User: The target is a bacterial DUF2064 domain-containing protein.

Target sequence: MTSRERLVTVARGGTPDQSPTIGQDALLVPLDRIVATLASNPDQAVLAVIPSPLTVALKQDLDIFNELESDPEAGNQTLDRLVATTQVAINDALHAGADGICYLIEGASPDVSTPMQYGGFFLERDREILAAITDARFNLIAIAGTSEPYIDFVSDLPAHAFAWQTESGWTPARVAELRTGALAANHSEAHIQFSNSAFEQMRHTQEANAKS

Starting binder: MKIVYKIKKPEGISPELLIQYGYFLYYLVRSFLRQSGGDPSKLEMEMEFDEDGNLIVVLDFPLKDPEELDERIEKEKKRIEEYENADIVFEEV

This is the structural model for those sequences.
């Protein structure tokens, strides 16, 4: 079984020959590296790293929370443009041959937003983006941060795999009760800056199926 | 089960911000259903404004124990009052 075949098997609810590992079975790359990476790594899955609209707004240092709350029509126009740009990037990635995306969510945590801000402004947009691409071979959601991220909200989003840091207080067993698909809990070494080593291991629901 | 939330429009708050409160309530109820073993795919939402510009949010879902939902909503209502000065009014239909 190739690494790509292993990930596709997991995405379809099948039993792979072994649990897949991000960084070994799937390579996380920027959009402009997809074609070259596929050519050099024919048996591995290639996922385009695509930041969420809020993640883009944070990276661009946009005052998006103030705009949304003081001039909501303008703030929603800004977010809608970021959504459209994100959808174009995703379509370009899949057209270039990526097996799926790694959807990077920053700011779904108390150090950036409130639950009302995230759930009210951004979560439906994340859902719309991800729901449109469920036909990809393997989509991964990656939740940045070690504070108490809003896992109860973002684990609701459609993807084949969901990754977060274990220091969040959300155990794999607890998250497995909330969603289907593969789970990848980072060990303490995961720092959410994009790199192929950012995701050390993807935990399949094997822990949830342990005898007890 | 059908629960009606009324979000009162504070002076100077735009309709777009009220709609954001509606989506927050939707995802709060989805989260509660998922955590209580319910089926979030059965949750339906409708939003419309009343004559006074308040947002009416209608949530229709199967629920066996609504008392736990009420406790969660009261907690989040207090948080909403800190940030948005909005009132949430519960009405069963």

Reply: All structures and outcomes discussed here are computed predictions, unverified by measurement.

User: The first candidate is S14L/Y21M/R34Y. Binder S14 grazes target P72, Y21 rests on M116, and R34 bonds with D152, S155, D156 and L178. Is the predicted effect on affinity enhancing, neutral or detrimental?

Reply: Strongly detrimental. The model finds no reliable binding pose, so there are no new contacts to show which substitution is responsible.

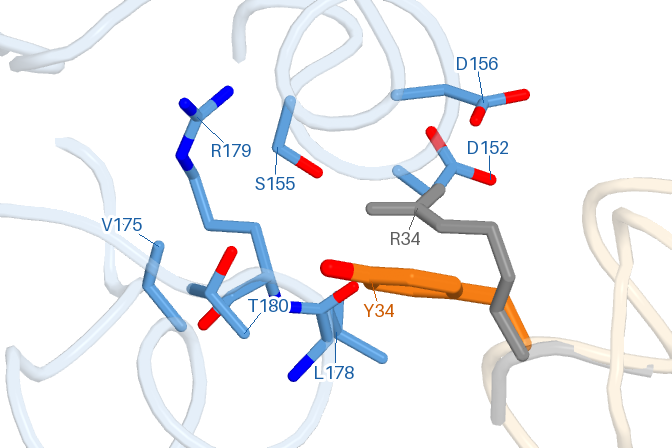
R34Y overlaid on the parent's pose near target D152, D156 and L178, with the old side chain gray, the new one orange and target residues blue. Throughout, dashed lines are the polar contacts of just the one model drawn; the discussion ignores those that don't recur across predictions.

User: What is Q20N/Y27L/R34T likely to do to binding? Besides replacing R34, it changes binder Q20, which hydrogen-bonds to target M116's backbone, and Y27, which bonds to E124 and R127.

Reply: Likely diminish it greatly. No convincing complex forms, possibly because so many polar contacts along the binder's first helix change together.

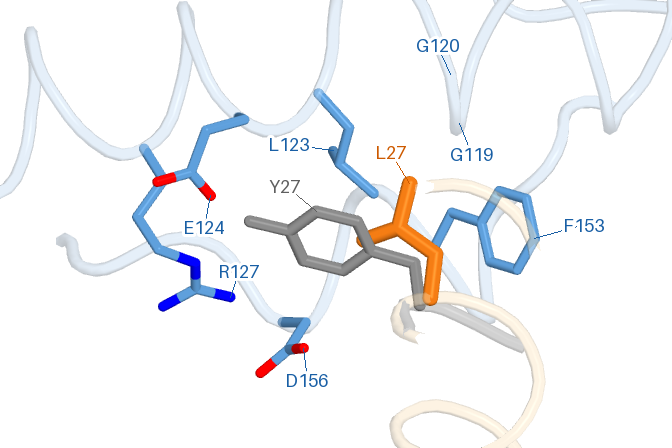
Y27L overlaid on the parent's pose near target L123, E124 and R127.

User: Does Q20S/Y27R/R79V undermine what the parent does well? Binder Q20 and Y27 make those same bonds, and R79 leans on target P115.

Reply: Yes, it is predicted to undermine it badly, leaving no dependable pose. Arginine at binder position 27 might be repelled by target R127, though its effect is not isolated.

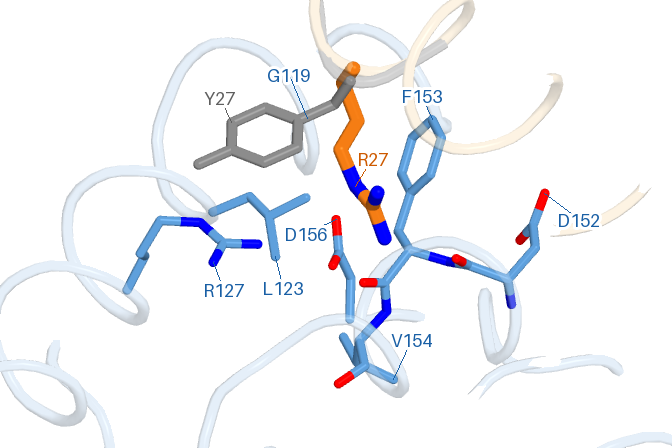
Y27R overlaid on the parent's pose near target R127, F153 and D156.

User: Binder Q20, I80 and E84 all touch target M116. Q20K/I80K/E84D would impair recognition. True?

Reply: True, predicted recognition is severely impaired, and the binder's placement becomes uncertain. Long, charged lysines may be poor neighbors for that hydrophobic methionine.

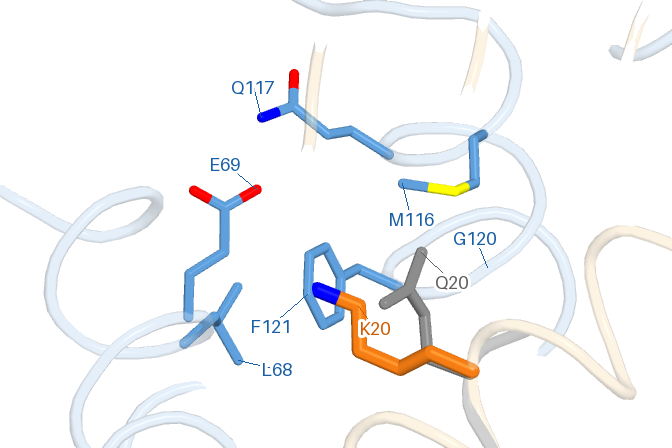
Q20K overlaid on the parent's pose near target M116, G120 and F121.

User: Q20S/Y27K/E84R again replaces the binder's hydrogen-bonding Q20 and Y27, and reverses the charge of E84 near target E69. How would you classify it?

Reply: As highly detrimental to predicted affinity. No credible pose emerges, so any attraction to target E69 seems insufficient. The starting design remains the parent.

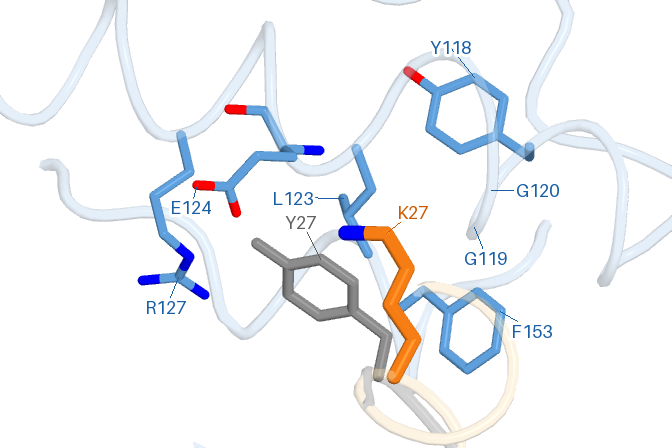
Y27K overlaid on the parent's pose near target E124 and R127.

User: What should Y27A/I80D/N85G do to binding? Binder Y27 contacts target L123, E124 and R127, I80 touches M116, and N85 has no stable partner.

Reply: Likely enhance it, making this the new parent. Binder A27 fits against target G119 and F153, D80 hydrogen-bonds to T114 and the M116 backbone, and G85 brushes T114. Binder Y26, L28 and R30 gain contacts, although R34 loses some hydrogen bonds. Alanine may let the first helix settle closer while aspartate anchors the second.

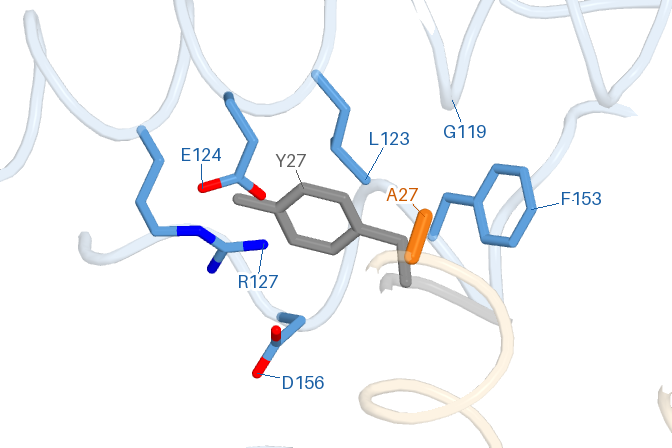
Y27A beside target G119, L123 and F153.

User: Binder Y23 lies against target G120 and E124, P40 skims D156, and Y83 covers P110, T114 and P115. Does Y23N/P40R/Y83I undermine the parent?

Reply: Yes, predicted binding weakens. Binder R40 gains a salt bridge to target D156, but N23 keeps only G120, and I83 makes no lasting contact. The broad tyrosine rings probably supply packing that smaller side chains cannot.

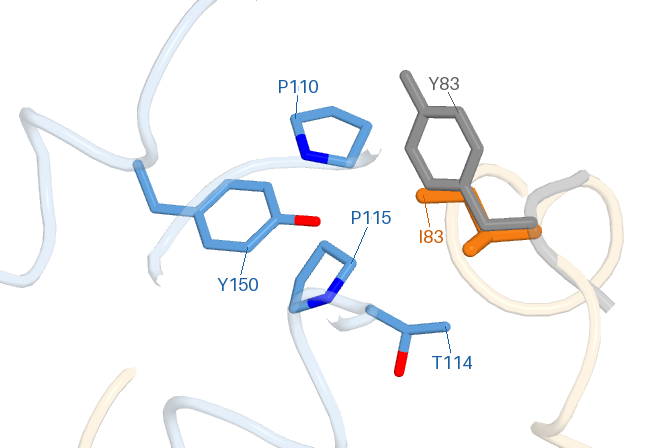
Y83I beside target P110, T114 and P115.

User: Binder E16 touches target P72, Y21 touches M116, and F24 nestles among P115, M116 and F153. E16Q/Y21E/F24V would impair recognition. True?

Reply: True, modelled recognition suffers greatly, with no trustworthy pose. Shrinking binder F24 while putting a charge beside it plausibly spoils the hydrophobic center of the interface.

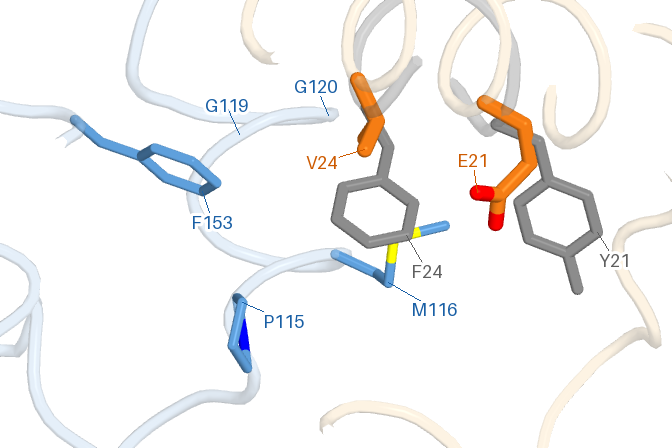
F24V and Y21E near target P115, M116 and F153.

User: Binder Y26 meets target E124, S31 meets F153, and R34 bonds with D156 and L178. Is Y26K/S31R/R34Y enhancing, neutral or detrimental?

Reply: About neutral in the predictions, so the parent stays. Binder K26 forms a salt bridge with target E124, R31 touches D152, and Y34 lies along E177, L178 and R179. The new salt bridge may offset the one lost with D156.

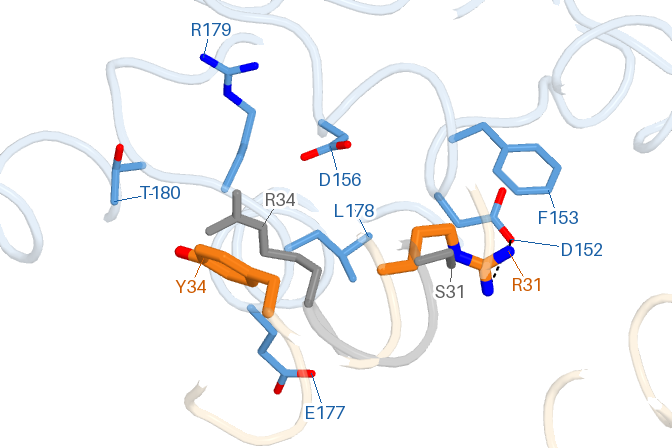
R34Y and S31R near target D152, E177 and L178.

User: What is Y23N/F24L/A27S likely to do? Binder Y23 contacts target G120 and E124, F24 contacts P115, M116 and F153, and A27 contacts G119 and F153.

Reply: Likely diminish binding sharply. The model cannot place the binder reliably, perhaps because removing neighboring aromatic rings strips away too much packing surface.

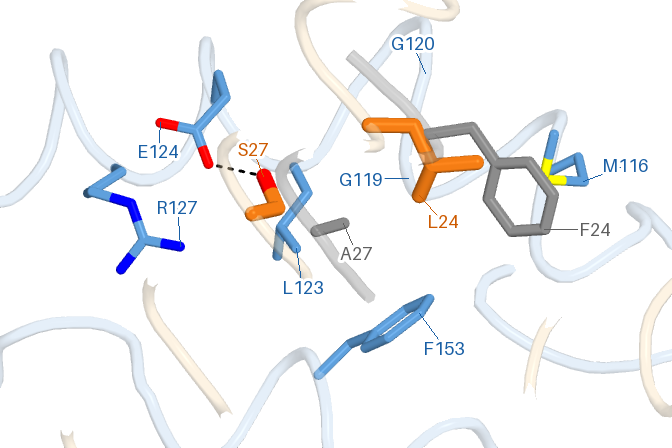
F24L and A27S near target M116, G119 and F153.

User: Does Q20P/R34M/E92R undermine the parent? Binder Q20 rests on target G120 and F121, R34 bonds with D156 and L178, and E92 has no regular contact.

Reply: No, it is predicted to build on it, and becomes the parent. Binder P20 keeps target G120 and F121, M34 lies against D156 and L178, and R92 stays unengaged. Nonpolar packing apparently suffices at both sites, but the contacts do not clearly explain the gain.

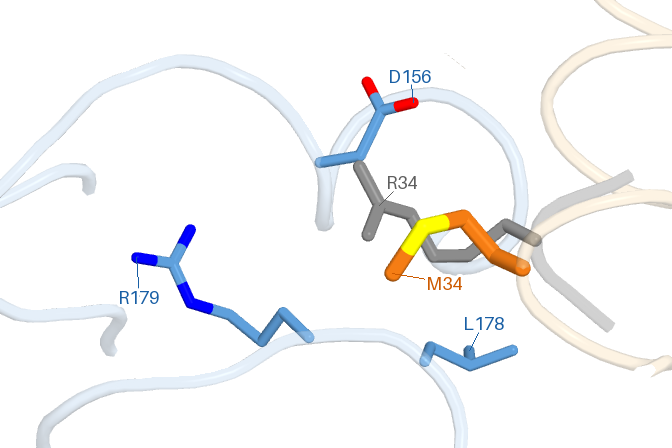
R34M beside target D156 and L178.

User: Binder L28 touches target F153, S31 just reaches D152, and D87 lacks a steady partner. L28I/S31V/D87P would impair recognition. True?

Reply: Not true; predicted recognition improves, and these substitutions carry forward. Binder I28 retains target F153, while V31 presses against D152 and F153, probably covering the ring better than serine. Binder P87 remains off the interface but might stiffen its loop.

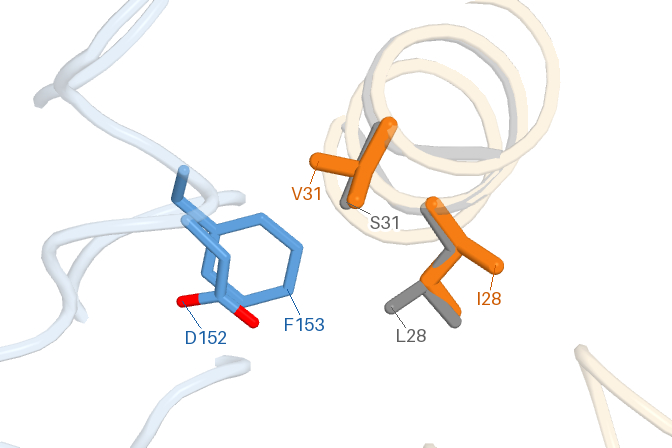
S31V and L28I beside target D152 and F153.

User: Classify L17H/Y21M/Y26K. Binder L17 sits against target E69 and P72, Y21 against M116, and Y26 against E124.

Reply: Enhancing, by prediction, so it becomes the parent. Binder H17 hydrogen-bonds to target E69's backbone, M21 keeps M116, and K26 forms a salt bridge with E124. These added polar bonds around the hydrophobic center may account for the gain. Y21M and Y26K also appear in earlier discarded candidates, so a group's outcome need not reflect each member.

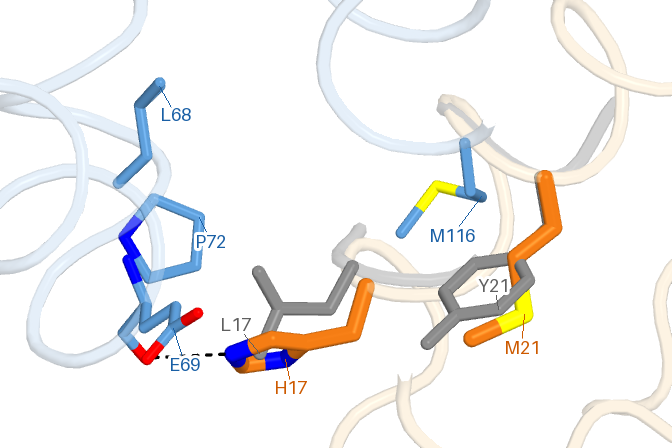
L17H and Y21M near target E69, P72 and M116.

User: What might P20Q/A27S/M34K do to binding? Binder P20 touches target G120 and F121, A27 touches F153, and M34 touches D156 and L178.

Reply: Likely diminish it. Binder Q20 keeps the same partners, S27 hydrogen-bonds to target G119, and K34 bonds with D156 and L178. However, binder H17 loses target E69 and P72, and M21 loses M116. The new bonds may come at the cost of shifting the helix.

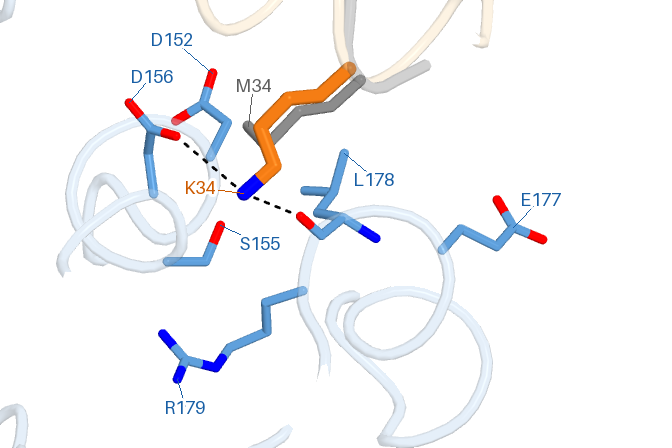
M34K beside target D156 and L178.

User: Binder F24, A27 and V31 all touch target F153, with F24 also on P115 and M116, and V31 on D152. Does F24L/A27P/V31T undermine that?

Reply: Yes, predicted binding falls steeply. Binder L24 reaches target G119 but loses P115, P27 meets L123 and F153, and T31 makes only glancing contacts. Proline may distort the middle of the helix, while the other substitutions probably thin the hydrophobic packing.

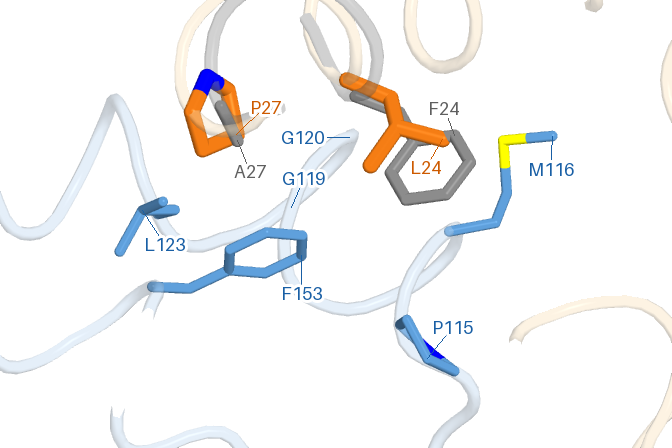
F24L and A27P near target P115, L123 and F153.

User: Which design is best overall?

Reply: The candidate that adds L17H/Y21M/Y26K to the retained Y27A/I80D/N85G, Q20P/R34M/E92R and L28I/S31V/D87P. It is predicted to bind far better than the start, with a confidently modelled interface.

Final binder: MKIVYKIKKPEGISPEHLIPMGYFLKAIVRVFLMQSGGDPSKLEMEMEFDEDGNLIVVLDFPLKDPEELDERIEKEKKRDEEYEGAPIVFERV

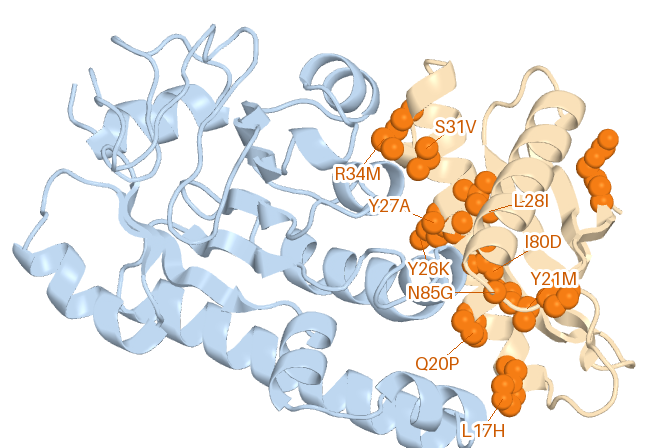
The final complex, with the target pale blue, the binder pale orange and side chains that differ from the start as orange spheres.

User: What does this target want from a binder?

Reply: The predictions favor a helix that covers target P115, M116, F121 and F153 with nonpolar side chains: aromatic F24 at the center, small A27, and P20, M21 and V31 around them. Binder M34 extends this surface to target L178, and tyrosines at binder positions 23 and 83 cover the flanks. At the edges, they favor matched polar groups: binder H17 with target E69's backbone, K26 with E124, and D80 with T114 and the M116 backbone.

They disfavor shrinking binder Y23, F24 or Y83, putting long positive side chains or proline at position 27, and gaining polar bonds at the expense of packing. Because the substitutions all come in groups, each single-position preference remains an inference.